Biochemist: The target is methionine–tRNA ligase from Eubacteriales, possibly just one domain of the enzyme, and the binder is a 66-residue minibinder.

Target sequence: MTKTKNDSIITYNDYMKLNLRIGKIIECEEVKKSKKLLCFKVRIGNRTRQILSGIKGYYEMDELVGKQVLVLENIQPATMAGMQSEGVILSAEDSEGNLALLVPDKNVDTGAEVY

Starting binder: RLGFVKLTASEFREAIRTVELSPAERFAYVFIFASYPGPPKSTPEEREEIERDFDQVLREAREAEQ

Structure prediction before any mutation:
């Protein structure tokens, strides 16, 4: 059965289900089995999450450590390149193919809620 | 299988909304798409890498549903 309803409109309750947080990248390493993935250790409040993202080549690794990023923390973990990924670091992509990580305009405490 | 490695973000959002997918398939496509951001990948090696990860994510998602 094909979709017939416009699912792009969400409820306030659906919006509140997202656990969006500001995290801080404290480590960034290449992934041995991958040409595109970087493995991040991201501090979120008092927790550290391992998150994989295929942004190698869009950023130098040195500019990533210490960077604050927007994280969706409450997504089901999954295994990529033999390593568990425990969240999603969010990006924006424009029509010209430029890629940018989403960062807070000002520094905030790690784990800051996003709404 | 969608050819998501050749789709822009806009095309992917449209495809995922219109194609009938199981919950496990939908999760795997969205998770992999979000984890490999940027314009469509074109090299055979890049496609193979992403497809291997997709297969693993899909297997795990199917197992979790059982």
């Amino acid at each position: 059965m094909t979709k017939t309803k416009n699912d792009s409109i969400i409820t306030y309750n659906d919006y509140m289900k997202l656990n969006l947080r500001i995290g801080k990248i404290i480590e960034c390493e290449e992934v041995k089995k991958s040409k595109k993935l970087l493995c991040f250790k991201v501090r979120i409040g008092n927790r550290t999450r391992q998150i994989l993202s295929g942004i190698k080549g869009y950023y130098e690794m040195d500019e990533l450590v210490g960077k604050q990023v927007l994280v969706l923390e409450n997504i089901q973990p999954a295994t990529m390149a033999g390593m568990q990924s425990e969240g999603v670091i969010l990006s924006a992509e424009d029509s010209e193919g430029n890629l940018a990580l989403l960062v807070p305009d000002k520094n905030v405490d790690t784990g800051a809620e996003v709404y | 299988r969608l050819g998501f490695v050749k789709l822009t973000a806009s095309e992917f959002r449209e495809a995922i909304r219109t194609v009938e997918l199981s919950p496990a398939e939908r999760f795997a496509y969205v998770f992999i798409f979000a984890s490999y951001p940027g314009p469509p990948k074109s090299t055979p090696e890049e496609r193979e890498e992403i497809e291997r990860d997709f297969d693993q994510v899909l297997r795990e998602a199917r197992e979790a549903e059982q």

What is the site like?

Structural biologist: It is mostly strands and loops, with hydrophobic target residues such as Ala78, Met80 and Val88, and a polar loop of Ser34, Lys35 and Lys36. The binder meets it with its second and third helices and the loop between them. Every structure and binding effect here is computed, not measured.

Biochemist: The first trial changes binder Arg17 to Gln, Phe31 to Met and Ile32 to Arg. Does it gain or lose affinity?

Structural biologist: It loses a great deal of predicted affinity, and no reliable pose emerges. Phe31 lay against target Ile75, Ala78, Met80 and Ser85, and Ile32 against Met80. Losing a ring and adding a charge may disrupt that largely nonpolar patch.

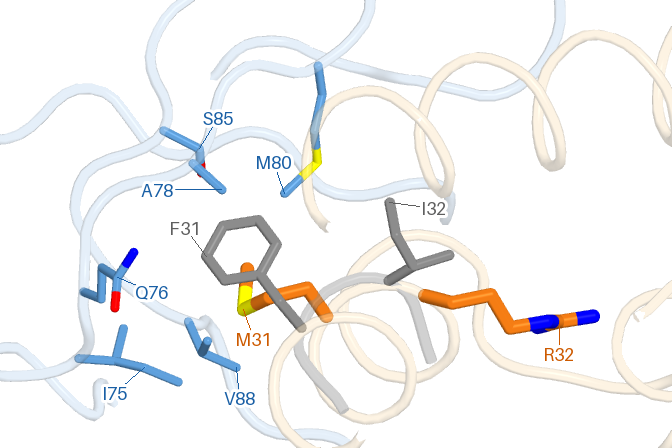
Phe31 to Met and Ile32 to Arg near target Ala78 and Met80, with old side chains gray, new ones orange and target residues blue. Dashes in these pictures mark polar contacts in a single prediction; only those that persist from model to model count as bonds in the text.

Biochemist: Is binding gained or reduced with Pro39 to Met, Lys41 to Arg and Arg47 to Lys?

Structural biologist: Gained, by prediction, so this becomes the working design. Met39 gives up proline's contacts with target Tyr58 and Gly97, and position 47 makes no lasting contact. Lys41 only grazed target Lys36, whereas Arg41 hydrogen-bonds to the target's Glu96 backbone and rests on Gly97, which may help.

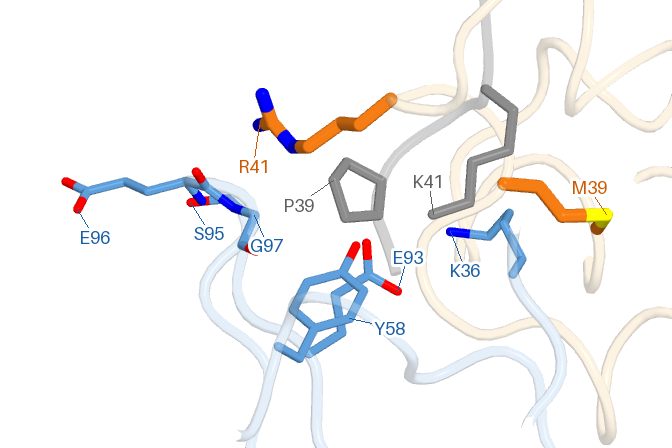
Lys41 to Arg and Pro39 to Met near target Tyr58, Glu96 and Gly97.

Biochemist: Is the variant with Phe31 to Ile, Glu46 to Tyr and Glu49 to Thr worse at binding?

Structural biologist: Yes, it is modelled as far worse. Ile31 reaches only target Ala78. In the third helix, Glu46 lay against target Lys35 and Lys36, while Glu49 hydrogen-bonded to Ser34 and the Lys35 backbone. Neither replacement holds that positively charged loop.

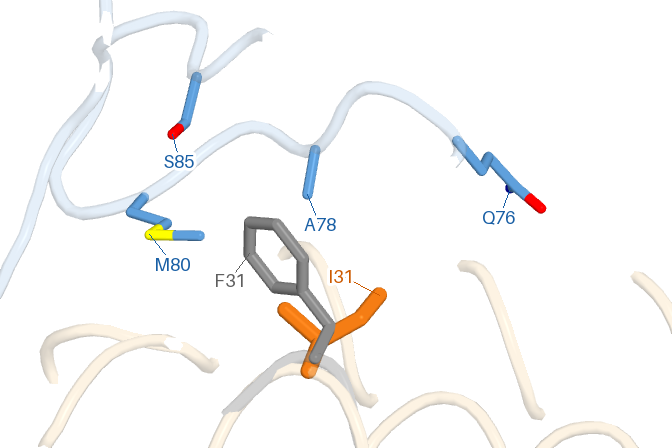
Phe31 to Ile near target Ala78, Met80 and Ser85.

Biochemist: Do Lys6 to Glu and Ala34 to Leu raise or lower affinity?

Structural biologist: They raise predicted affinity, and both are kept. Position 6 has no lasting target contact. Leu34, in the second helix, meets target Val88 as alanine did, perhaps burying more hydrophobic surface.

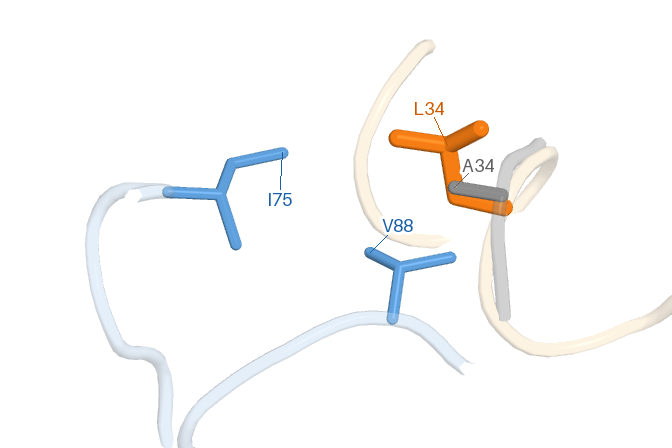
Ala34 to Leu near target Ile75 and Val88.

Biochemist: Is binding gained or reduced with Gly3 to Gln, Pro40 to Gly and Arg62 to Glu?

Structural biologist: It is predicted to be gained, and all three join the working design. None steadily touches the target before or after, so the contacts leave this unexplained.

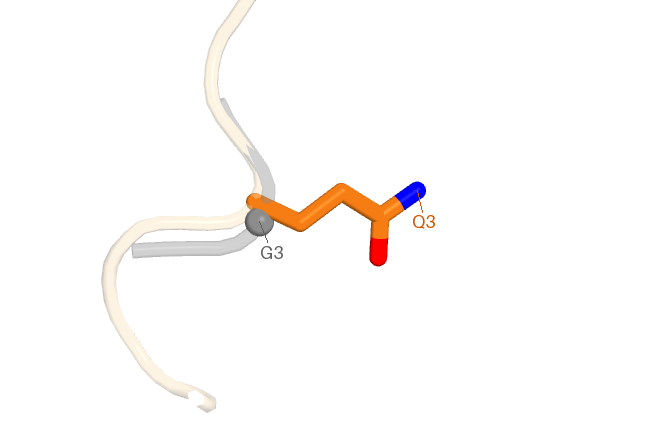
Gly3 to Gln, with no target residue close enough to draw.

Biochemist: Would Tyr36 to Gln, Arg41 to Asn and Glu49 to Leu make a worse binder?

Structural biologist: Yes, much worse by prediction, with no dependable pose. The binder's loop residue Tyr36 spanned target Lys36, Leu37, Gly54 and Met80. Glutamine lacks that broad ring, and leucine cannot make Glu49's side-chain hydrogen bonds. Arg41 also goes, so the cause is uncertain.

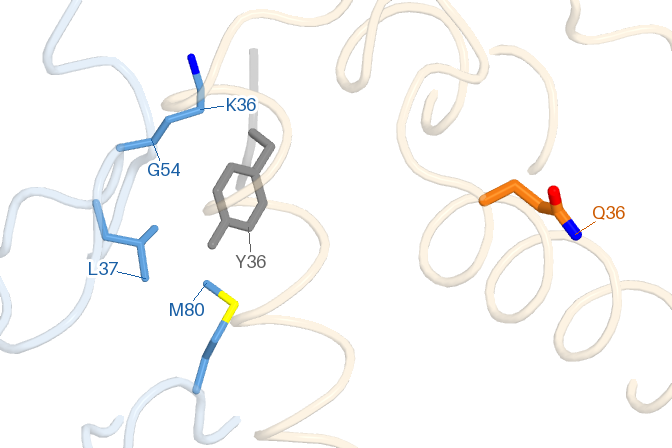
Tyr36 to Gln, laid onto the earlier pose, near target Lys36, Leu37, Gly54 and Met80.

Biochemist: What happens to affinity with Arg17 to Leu, Glu49 to Lys and Asp53 to Asn?

Structural biologist: Computed affinity falls steeply. Position 17 hardly touched the target, and Asn53 keeps target Met80 while adding a hydrogen bond to the Ala81 backbone. Lys49, however, loses glutamate's hydrogen bonds and puts positive charge near the target's lysines, a likely penalty.

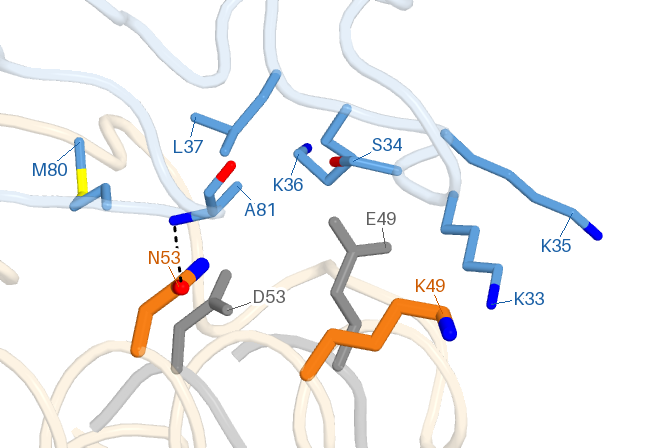
Glu49 to Lys and Asp53 to Asn near target Ser34, Lys35 and Met80.

Biochemist: Is binding gained or reduced with Ala9 to Arg and Glu14 to His, in the first helix?

Structural biologist: Reduced, in the prediction. Arg9 only brushes target Ser91 and Glu93, much as alanine brushed Glu93, and position 14 makes no lasting contact. The contacts offer no clear reason.

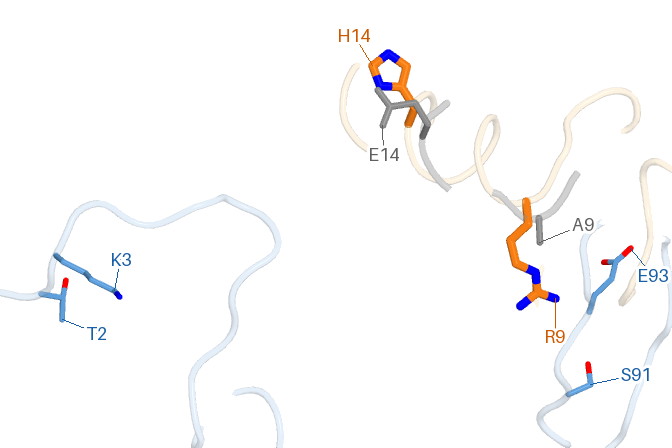
Ala9 to Arg and Glu14 to His, with target Ser91 and Glu93.

Biochemist: Is the variant with Gly40 to Ser and Arg41 to Asn worse?

Structural biologist: No, it is predicted to be about equivalent, and the working design stays. Ser40 grazes target Glu93. Arg41 was by now bonding to the target's Ser95 backbone; Asn41 instead bonds to Tyr58 and the Gly97 backbone, perhaps an even exchange.

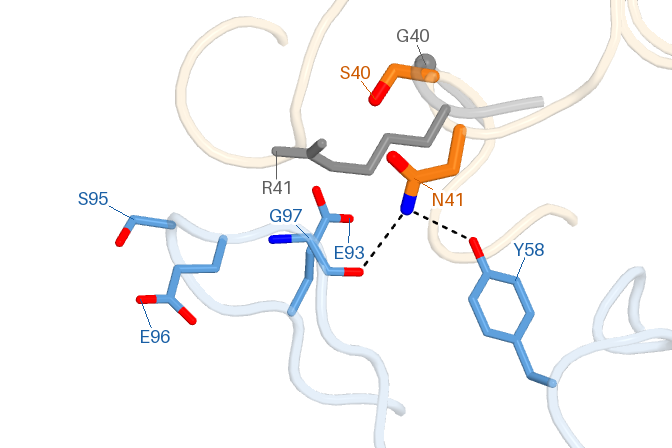
Arg41 to Asn and Gly40 to Ser near target Tyr58, Ser95 and Gly97.

Biochemist: Do Pro37 to Leu and Glu49 to Gln gain or lose affinity?

Structural biologist: They lose heavily in predicted affinity, and the pose shifts. Leu37 keeps proline's partners, target Ile55, Ser91 and Leu99, though it may loosen the binder's loop. Gln49, glutamate's uncharged counterpart, loses the hydrogen bonds to target Ser34 and Lys35.

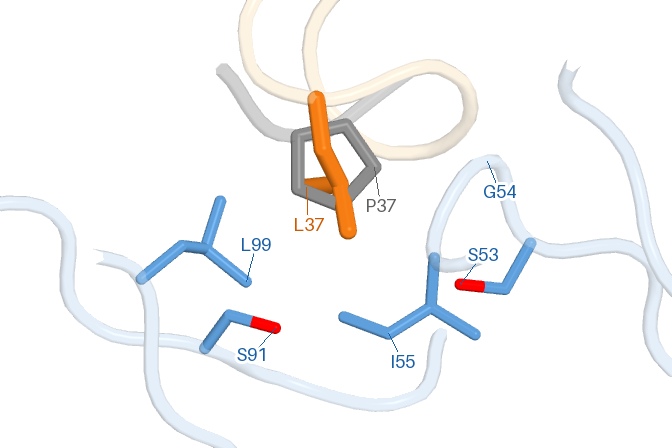
Pro37 to Leu near target Ile55, Ser91 and Leu99.

Biochemist: Is binding gained or reduced with Tyr36 to Phe, Glu45 to Ile and Glu46 to Phe?

Structural biologist: Greatly reduced, as modelled, although all three keep their partners. Removing two negative charges beside target Lys35 and Lys36 may be responsible, but tyrosine's hydroxyl could matter too.

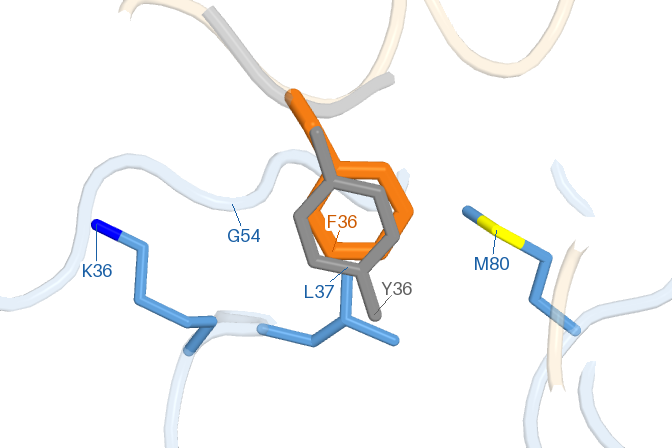
Tyr36 to Phe near target Lys36, Leu37, Gly54 and Met80.

Biochemist: Do Phe31 to Tyr, Tyr36 to Phe and Glu46 to Asp bind worse?

Structural biologist: Yes, predicted binding is worse. Tyr31 adds a hydrogen bond to target Ser85, and Phe36 keeps its neighbors. Asp46 scarcely reaches target Lys35 and Lys36, suggesting that length matters alongside charge.

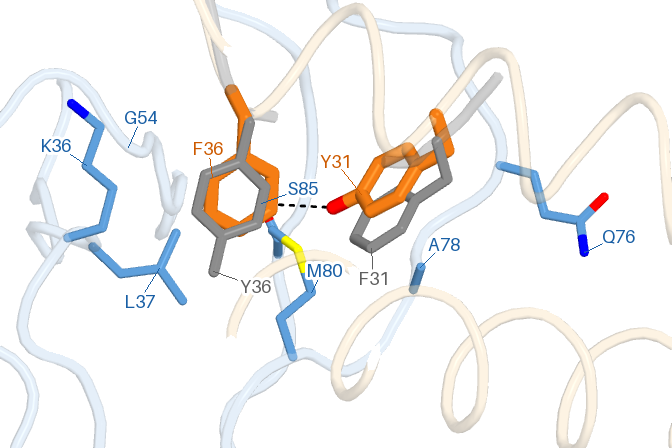
Tyr36 to Phe and Phe31 to Tyr near target Leu37, Met80 and Ser85.

Biochemist: Does affinity rise or fall with Phe31 to Ile, Glu46 to Lys and Glu49 to Asp?

Structural biologist: It is expected to fall sharply. Ile31 trades target Ser85 for Ile75. Lys46 loses target Lys35 and may repel Lys36, while the shorter Asp49 keeps the Lys35 backbone bond but loses the one to Ser34.

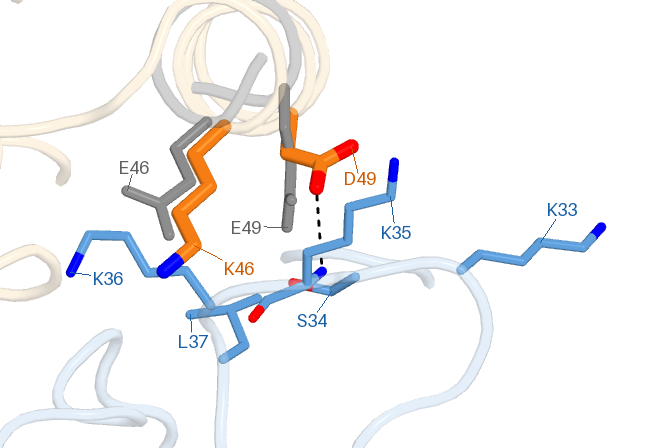
Glu49 to Asp and Glu46 to Lys near target Ser34, Lys35 and Lys36.

Biochemist: Is binding gained or reduced with Ala9 to Arg, Tyr36 to Phe and Glu49 to Ser?

Structural biologist: Reduced, by prediction, even though Arg9 now forms a salt bridge with target Glu93. Phe36 keeps the ring contacts. Ser49 holds target Lys35 but loses Ser34 and the negative charge, a plausible cost.

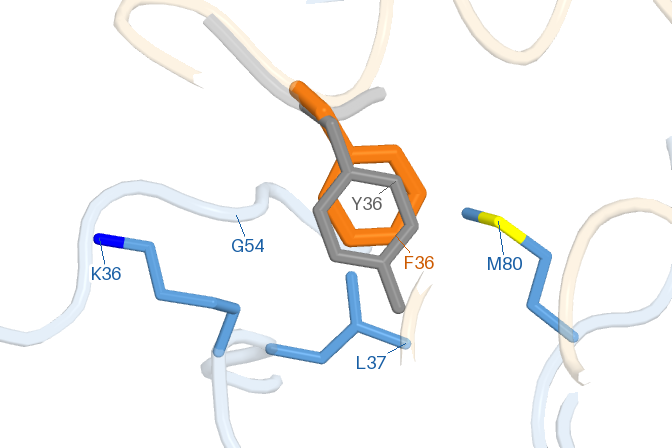
Tyr36 to Phe with target Lys36, Leu37, Gly54 and Met80.

Biochemist: Is the variant with Ala9 to Gln and Phe31 to Ile worse?

Structural biologist: Yes, far worse in the model. Gln9 skims target Glu93 as alanine did, while Ile31 keeps Ala78 but loses Met80 and Ser85. With the binder's glutamates intact, this points toward the missing ring.

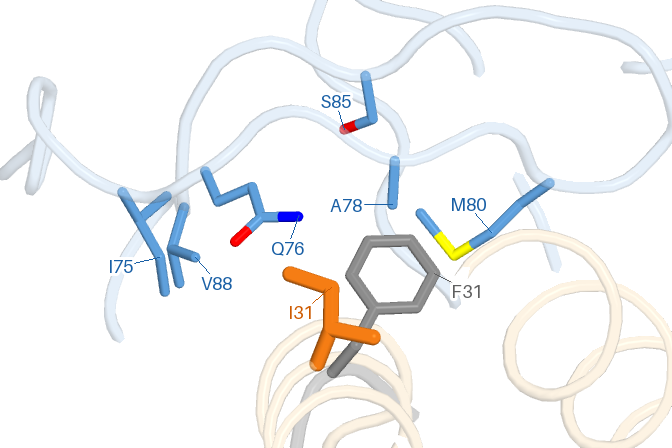
Phe31 to Ile with target Ala78, Met80 and Ser85.

Biochemist: Do Arg17 to Pro, Phe31 to Met and Arg41 to Ser gain or lose affinity?

Structural biologist: They lose predicted affinity. Met31 keeps target Ala78 and Met80 but misses Ser85, and Ser41 gives up the target's Ser95 and Gly97. Pro17 makes no lasting contact but could strain the first helix.

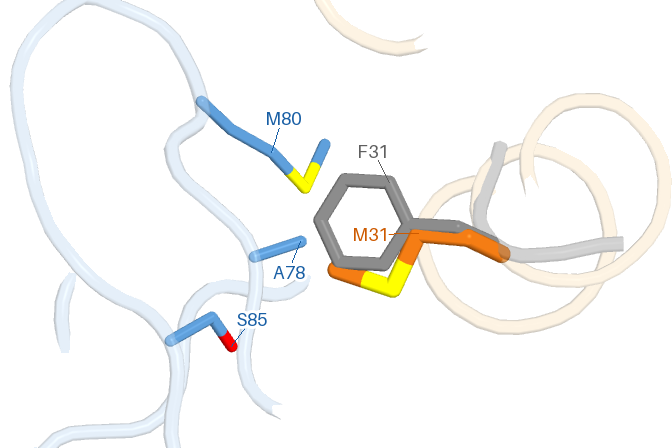
Phe31 to Met near target Ala78, Met80 and Ser85.

Biochemist: Which design is best overall?

Structural biologist: The working design from the fifth trial, with Gln3, Glu6, Leu34, Met39, Gly40, Arg41, Lys47 and Glu62. It is predicted to bind far better than the start, with a confidently modelled interface.

Final binder: RLQFVELTASEFREAIRTVELSPAERFAYVFIFLSYPGMGRSTPEEKEEIERDFDQVLREAEEAEQ

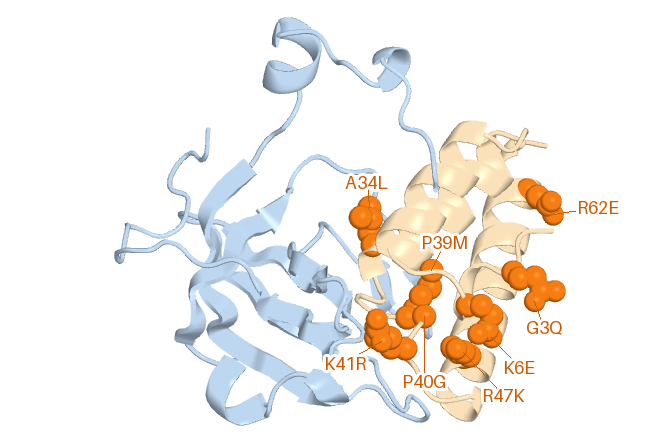
The final complex, target pale blue and binder pale orange, with changed side chains as orange spheres.

Biochemist: What does this target want from a binder?

Structural biologist: Substitutions always came in groups, so single-position preferences are inferences. The predictions favor binder Phe31 over target Ala78 and Met80, hydrophobic Leu34 against Val88, Tyr36 across Leu37 and Gly54, and Pro37 against Ile55 and Leu99. Binder Ser35 adds a backbone hydrogen bond to target Gly54, and position 41 suits a hydrogen-bond donor near target Gly97, arginine or possibly asparagine.

They also favor long acidic side chains at binder positions 45, 46 and 49, facing the target's lysine loop, with Glu49 bonding to target Ser34 and the Lys35 backbone. They disfavor replacing Phe31, particularly with isoleucine, and shortening, neutralizing or reversing the charge of those glutamates.